Biochemist: The target is single-stranded DNA-binding protein: MNSVQLMGNLARDPEIRFTKTGKAVARFTVACTRTYVPAGSQEQRELTDFIPCVAWGNLAESCGNNLAKGSRVFVEGRISVRSYETAEGQKRYVTEVVADFVGQTLGSDSRQFSAQPASPQQGPASSGSGFDGLGSDSDEEIPF

The starting minibinder is: SLEELMREEFLEGEADFYKEIMEIAKDEEQFERPIEMFRDSAFMYFMDYAKEEGLSPKLLKKAEKELDKLAEEHKKLFKEYMAAQ

Modelled complex:
Amino acid sequence: MNSVQLMGNLARDPEIRFTKTGKAVARFTVACTRTYVPAGSQEQRELTDFIPCVAWGNLAESCGNNLAKGSRVFVEGRISVRSYETAEGQKRYVTEVVADFVGQTLGSDSRQFSAQPASPQQGPASSGSGFDGLGSDSDEEIPF
Amino acid sequence: SLEELMREEFLEGEADFYKEIMEIAKDEEQFERPIEMFRDSAFMYFMDYAKEEGLSPKLLKKAEKELDKLAEEHKKLFKEYMAAQ
């Protein structure tokens, strides 16, 4: 099984491109911040991991249309590892998450949701019916 | 064109992204590690696109060299930025 889940904020606007056949590809980066307490300290510190993600097809178009720098997202997908050789013969590895599902969390900075603060679309009932992205894992959860 | 795509989309996009990471990173490790990962990712996607449009070995070598140079330049800039803090 190859499955990854992550939550964080977009480090920049998604980069959208189309293949020759018209299939969309979206590249984006999720900044995941965690806290820890170093040995011998009582003070919390933060570490940010920058996770490269890619989406394809309709999901890619949805990412391009709905997400921007700072958007808070949940991503479910799988790890992809590829390698190539440099001109000097050095081998390089590229690791990224291929997204199967991308959802926005409440209060995200989205160009399509920069509406008034009192919007009812931010309510728990809307969030409890599932995520906005495509994902098979959310089908079994039924809110009260 | 493929050369225009490399210049306008890949190099400029990576430079803008590196500047965004400078605003977040708190030390050299937090800056340099993702920069190297994203340099390699950018080149891999450029290769994928070049294969789809027809290969240009000379352009691929140029793209690799320019992406390496861009990453090294921004690592140097970050050291200077941190020293000024």

Structural biologist: The structures and binding effects here are all computed estimates, and it would take experiments to confirm them.

Biochemist: With tryptophan in place of its Met44, does the binder attach better than the parent, meaning the best design so far?

Structural biologist: No, it is predicted to attach less well. Both side chains lie against the target's Arg82, Tyr84 and Val94, but Arg82 trades its salt bridge with binder Asp48 for a hydrogen bond with binder Tyr45. The bulky ring may disturb that charge pair.

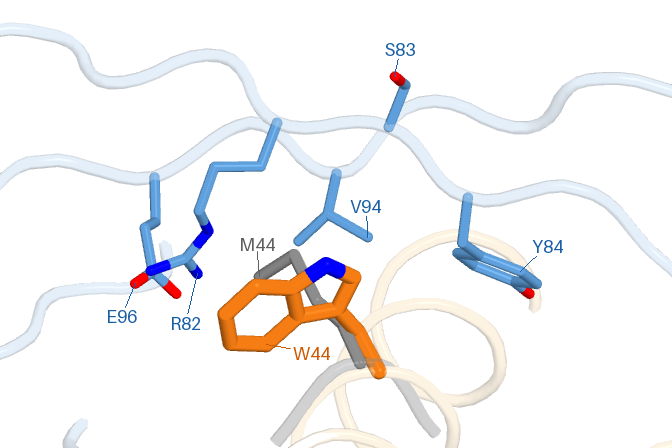
Tryptophan (orange) in place of Met44 (gray), with target residues including Arg82, Tyr84 and Val94 in blue. The close-ups each come from a single predicted structure, whose polar contacts are dashed; the text goes by what most predictions agree on, which may be fewer bonds.

Biochemist: Good or bad for binding: leucine in place of Met44?

Structural biologist: Neither, by prediction. Leucine meets the same target residues, and its similar size and greasiness probably make it a fair substitute. Only improvements carry forward, so methionine stays.

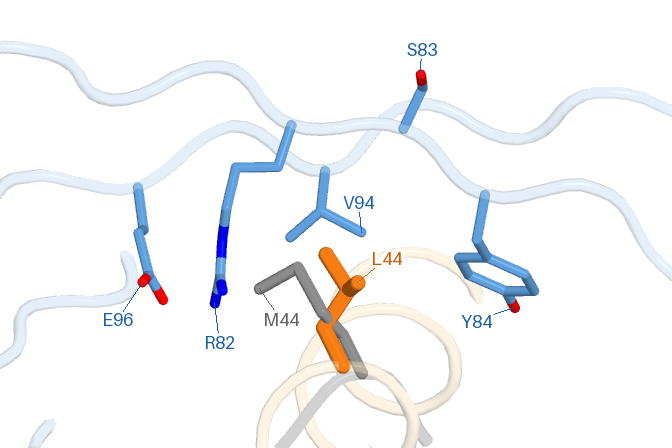
Leucine in place of Met44, beside target Arg82, Tyr84 and Val94.

Biochemist: What's the effect of lysine in place of Met47?

Structural biologist: Neutral, as modelled. Methionine rests against target Tyr84 while lysine only grazes it, which suggests this contact contributes little.

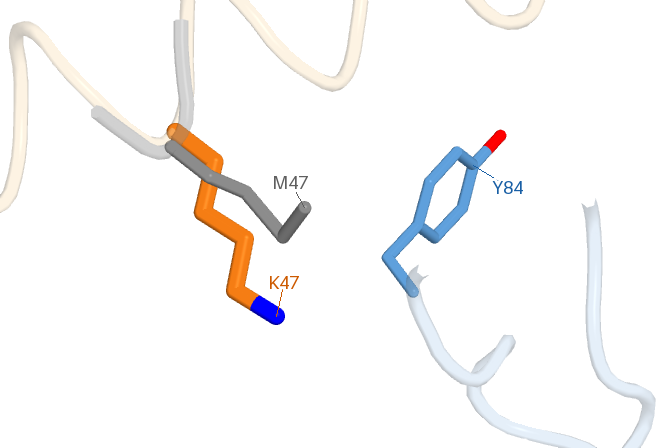
Lysine in place of Met47, with target Tyr84.

Biochemist: Does the design with tyrosine in place of Met44 attach better?

Structural biologist: No, its predicted binding is weaker. Tyrosine still reaches target Arg82, Tyr84 and Val94, but the binder shifts position. As with tryptophan, a rigid ring may fit poorly here.

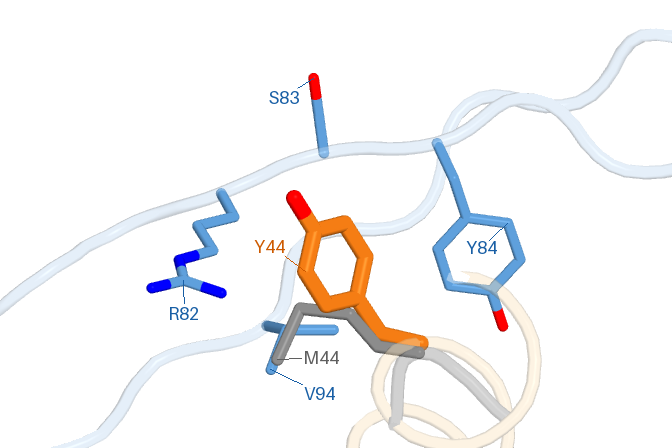
Tyrosine in place of Met44 near target Arg82, Tyr84 and Val94, with the old binder overlaid on the new pose.

Biochemist: Is tryptophan in place of Phe10 good or bad?

Structural biologist: Neither, the prediction says. Phenylalanine lies against target Arg17, whereas tryptophan finds no lasting partner, and binder Phe38 comes away from target Pro52. Those losses appear tolerable in this design.

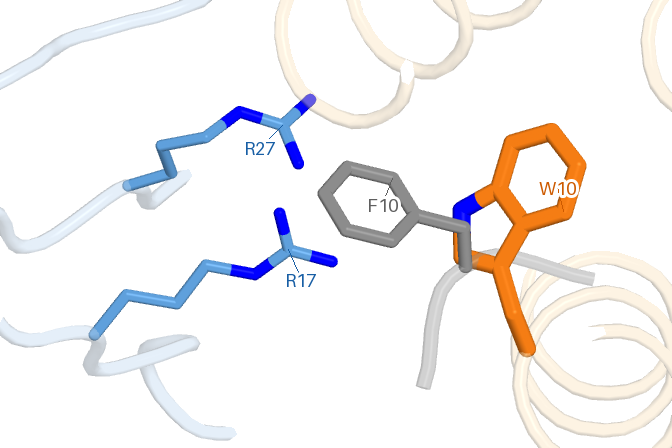
Tryptophan in place of Phe10, with target Arg17 and Arg27.

Biochemist: What's the effect of histidine in place of Met44?

Structural biologist: Negative, as computed. Histidine hydrogen-bonds to target Arg82 and still touches Val94, but leaves Tyr84. The binder moves, picking up other contacts while its Gln30 loses target Leu47 and its Tyr45 loses target Glu96. Position 44 seems to prefer a nonpolar side chain without a ring.

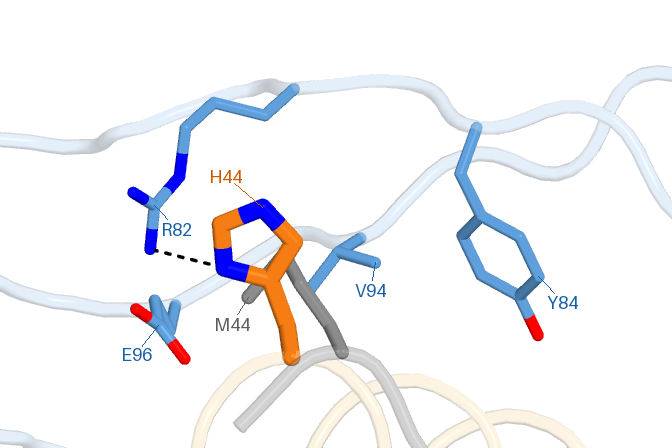
Histidine in place of Met44, with target Arg82, Tyr84, Val94 and Glu96.

Biochemist: Does glutamine in place of Arg39 make the binder attach better?

Structural biologist: No, it is expected to attach less well. Arg39 sits near target Arg92, so removing its positive charge might seem helpful. But glutamine makes no stable contact, and binder Phe10 loses target Arg17. The contacts don't clearly explain the decline.

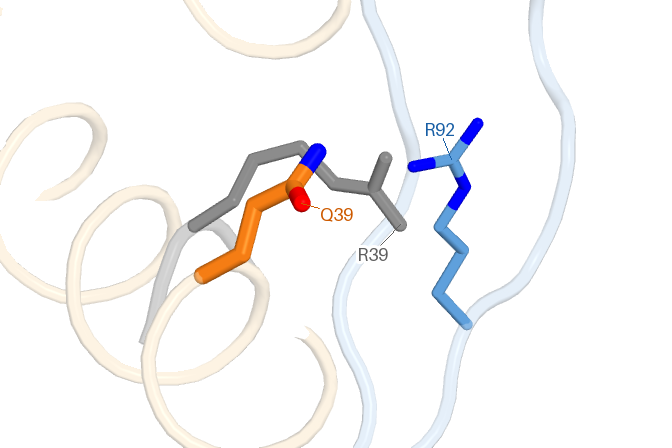
Glutamine in place of Arg39, with target Arg92.

Biochemist: Good or bad: methionine in place of Lys26?

Structural biologist: Neither, as modelled. This loop residue only brushes the target, at Glu46 before and at Arg45 and Glu46 after. The binder resettles, its Tyr45 exchanging target Glu96 for Glu15 and Val25, and the gains and losses may cancel.

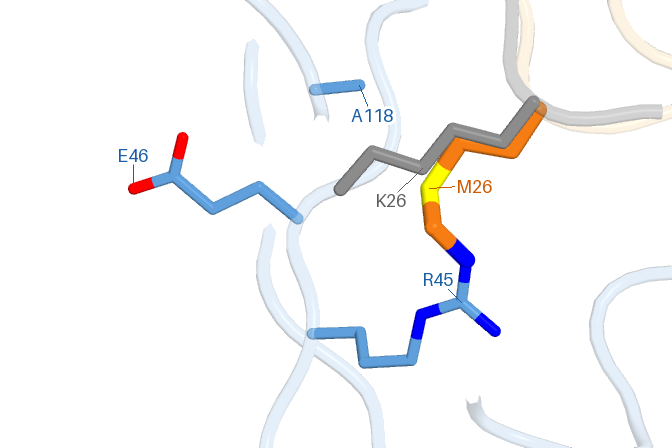
Methionine in place of Lys26 near target Arg45 and Glu46, with the old binder overlaid on the new pose.

Biochemist: And the effect of histidine in place of Arg39?

Structural biologist: Negative, by prediction. Histidine hardly reaches target Arg92, binder Ser41 loses its hydrogen bond to target Arg27, and binder Phe10 again leaves target Arg17. Both replacements suggest that arginine helps indirectly, despite the nearby positive charge.

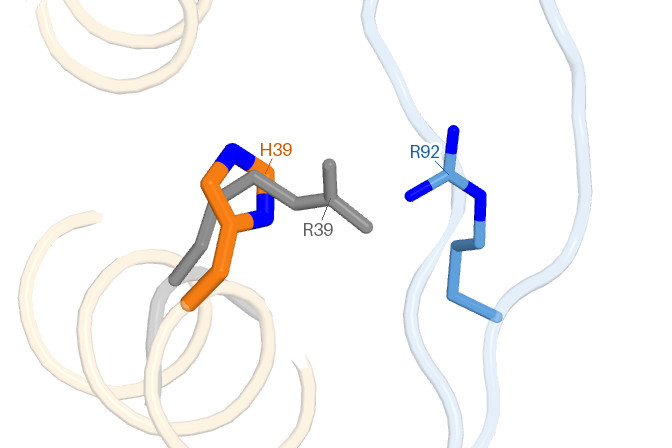
Histidine in place of Arg39, with target Arg92.

Biochemist: With tryptophan in place of Tyr45, does the binder attach better?

Structural biologist: Yes, it is predicted to, and this design becomes the parent. Tryptophan keeps tyrosine's contacts with target Arg27, Val54 and Glu96, including the hydrogen bond to Glu96, and extends to Val25, Trp56 and Phe144. Its larger ring probably covers this mostly nonpolar patch better while still offering an NH donor. Elsewhere, binder Ser41 bonds to target Glu96, and binder Leu5 and Tyr49 take over from Phe10 against target Arg17.

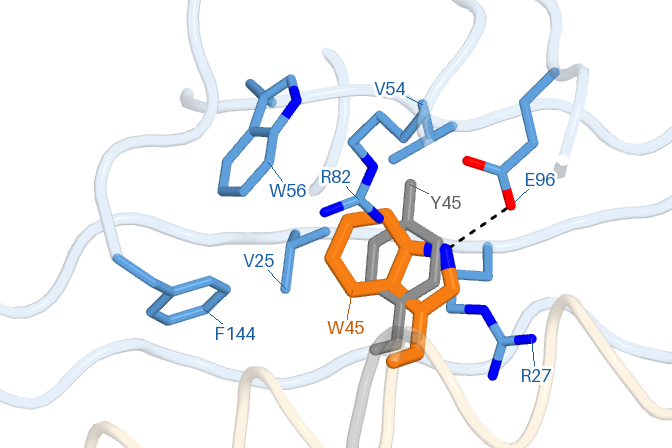
Tryptophan in place of Tyr45, with target Val25, Arg27, Val54, Trp56, Glu96 and Phe144.

Biochemist: Is aspartate in place of Glu52 good or bad?

Structural biologist: Bad for predicted binding. Glutamate lies against target Thr19 and hydrogen-bonds to the backbone of target Lys20. Aspartate loses these, keeping only the bond from its own backbone to Lys20, and binder Trp45 draws away from target Trp56. The charge is unchanged, so the shorter reach is the likely cause.

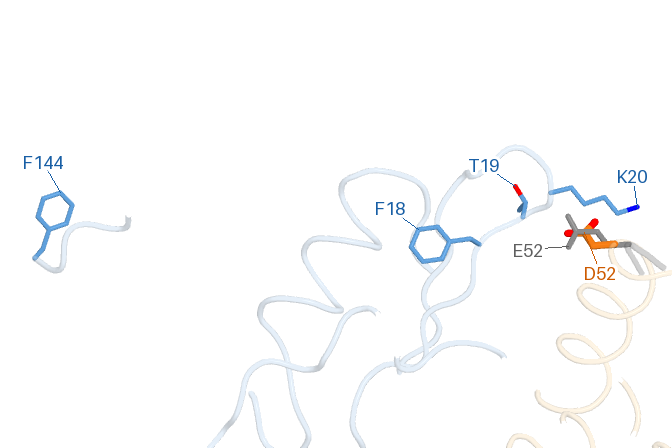
Aspartate in place of Glu52, with target Thr19 and Lys20.

Biochemist: What does threonine in place of Ile24 do to binding?

Structural biologist: The computed effect is negative. Isoleucine sits against target Phe50, and the smaller, more polar threonine cannot hold that contact. Binder Phe17 also loses target Thr29, and binder Phe38 loses target Pro52, suggesting that the surrounding hydrophobic cluster loosens.

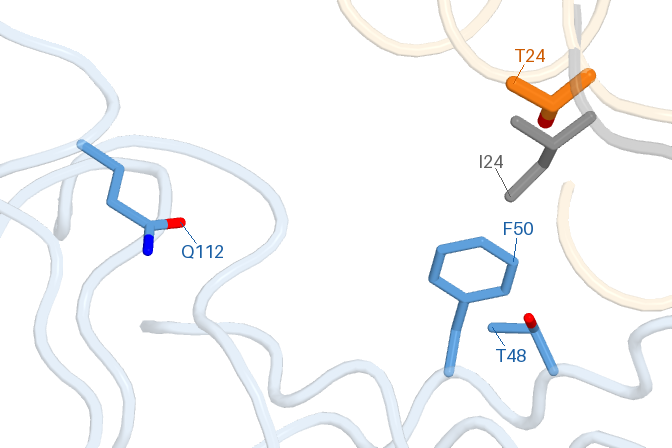
Threonine in place of Ile24, with target Thr48 and Phe50.

Biochemist: Does the design with asparagine in place of Ser41 attach better?

Structural biologist: Yes, modelled binding improves, and the edit joins Trp45 in the parent. Serine hydrogen-bonds to target Glu96, while asparagine bonds to both Glu96 and Arg27 and touches Val94. An amide can donate and accept hydrogen bonds at separate atoms, which probably suits these oppositely charged partners. Binder Asp40 does lose some packing against target Tyr84 and Arg92.

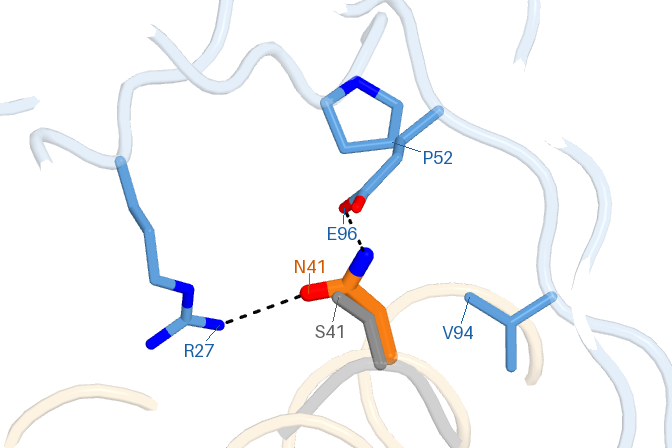
Asparagine in place of Ser41, with target Arg27, Val94 and Glu96.

Biochemist: Good or bad for binding: threonine in place of Glu20?

Structural biologist: Good, by prediction, so it carries forward too. A salt bridge with target Lys69 becomes a hydrogen bond. Exposed salt bridges often contribute little, and a shorter side chain may cost less to hold still, but the contacts alone don't explain the gain.

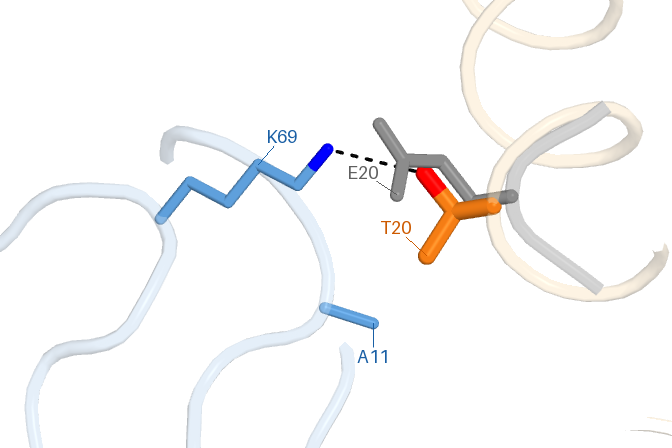
Threonine in place of Glu20, with target Ala11 and Lys69.

Biochemist: What's the effect of methionine in place of Ala25?

Structural biologist: Negative, as modelled. This loop alanine has no regular partner, while methionine reaches target Phe50. The added contact doesn't account for the result, though a long side chain might strain the loop.

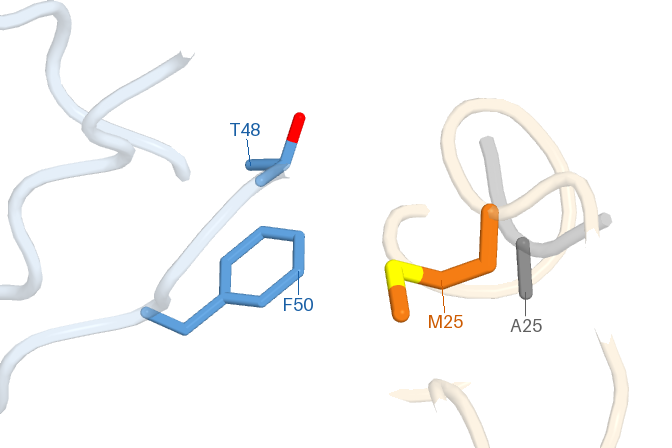
Methionine in place of Ala25, with target Thr48 and Phe50.

Biochemist: Does alanine in place of Glu80 help the binder attach?

Structural biologist: No, predicted binding is about as before, and the parent stands. Neither residue engages the target from this spot on the third helix. Binder Glu64 is no longer close to the like charge of target Glu88, with no evident benefit.

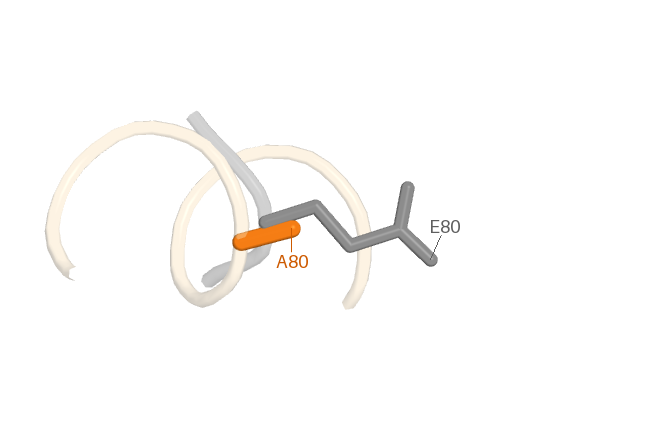
Alanine in place of Glu80, with no target residue near enough to draw.

Biochemist: Is lysine in place of Glu53 good or bad?

Structural biologist: Bad, the prediction says. In the parent, Glu53 forms a salt bridge with target Arg17, whereas lysine has no steady partner. Binder Leu5 also loses Arg17, and binder Trp45 loses target Trp56. Reversing the charge probably removes a useful anchor.

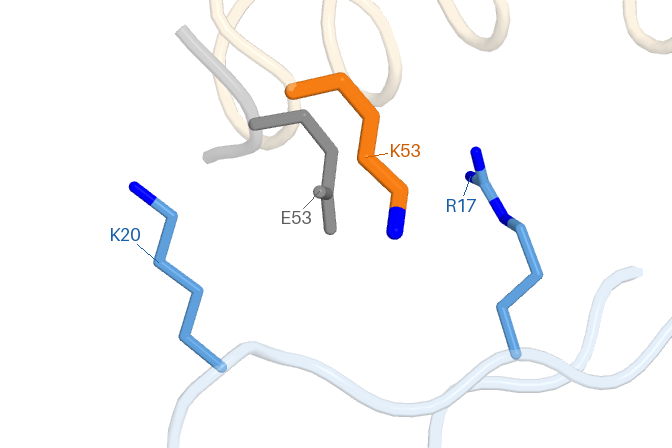
Lysine in place of Glu53, with target Arg17 and Lys20.

Biochemist: What's the effect of tryptophan in place of Gln30?

Structural biologist: Negative, as computed. Glutamine leans on target Leu47, but tryptophan settles against nothing on the target. A large hydrophobic ring presumably helps only where it can fit against a surface.

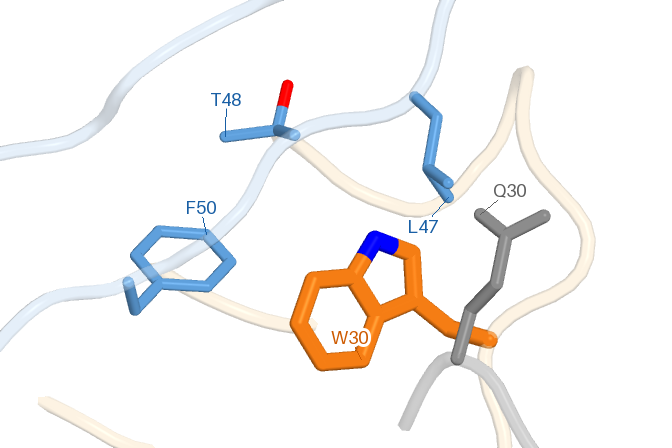
Tryptophan in place of Gln30, with target Leu47, Thr48 and Phe50.

Biochemist: With aspartate in place of Phe10, does the binder attach better?

Structural biologist: No, it is expected to attach less well. In this parent, Phe10 only skims target Arg27. Aspartate gains a salt bridge with target Arg17 but sits near the negative target Glu15, while binder Leu5 loses Arg17 and binder Gln30 loses target Leu47. Repulsion and lost packing may outweigh the new pairing.

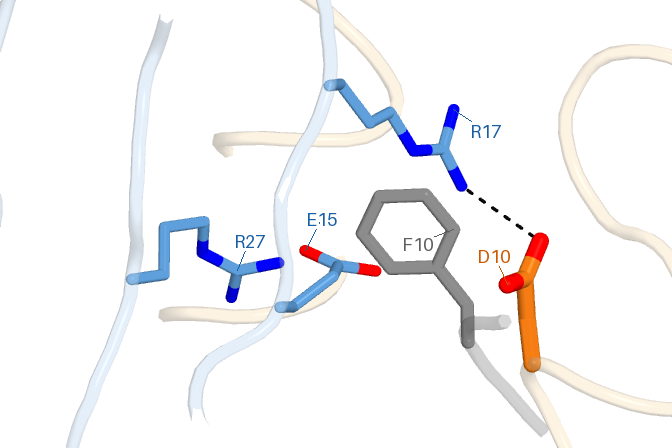
Aspartate in place of Phe10, with target Glu15, Arg17 and Arg27.

Biochemist: Which design is best overall?

Structural biologist: The one with threonine in place of Glu20, asparagine in place of Ser41 and tryptophan in place of Tyr45. It is predicted to bind far better than the starting design, and its interface is modelled with confidence.

Its sequence is: SLEELMREEFLEGEADFYKTIMEIAKDEEQFERPIEMFRDNAFMWFMDYAKEEGLSPKLLKKAEKELDKLAEEHKKLFKEYMAAQ

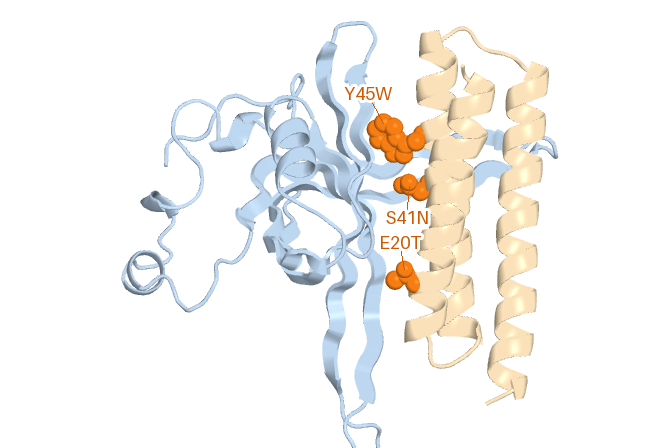
The final complex, with the target pale blue, the binder pale orange and the side chains that differ from the start as orange spheres.

Biochemist: So what does this target want from a binder?

Structural biologist: The predictions favor close packing on the target's strands, much of it from the binder's second helix. They favor tryptophan at 45, covering target Val25, Val54 and Trp56 and bonding to Glu96, and asparagine at 41, linking target Arg27 and Glu96. At 44, methionine or leucine suits target Arg82, Tyr84 and Val94. Binder Phe17, Ile21, Ile24, Pro34 and Phe38 make a hydrophobic cluster around target Phe50, though only Ile24 is probed by an edit.

Among the polar positions, they favor threonine at 20 for target Lys69, glutamine at 30 for target Leu47, glutamate's full reach at 52 for target Thr19 and Lys20, and a negative charge at 53 for target Arg17. They argue against rings at 44, added bulk at 25 or 30, a small polar residue at 24, aspartate at 10, and giving up binder Arg39 merely because a like charge lies nearby.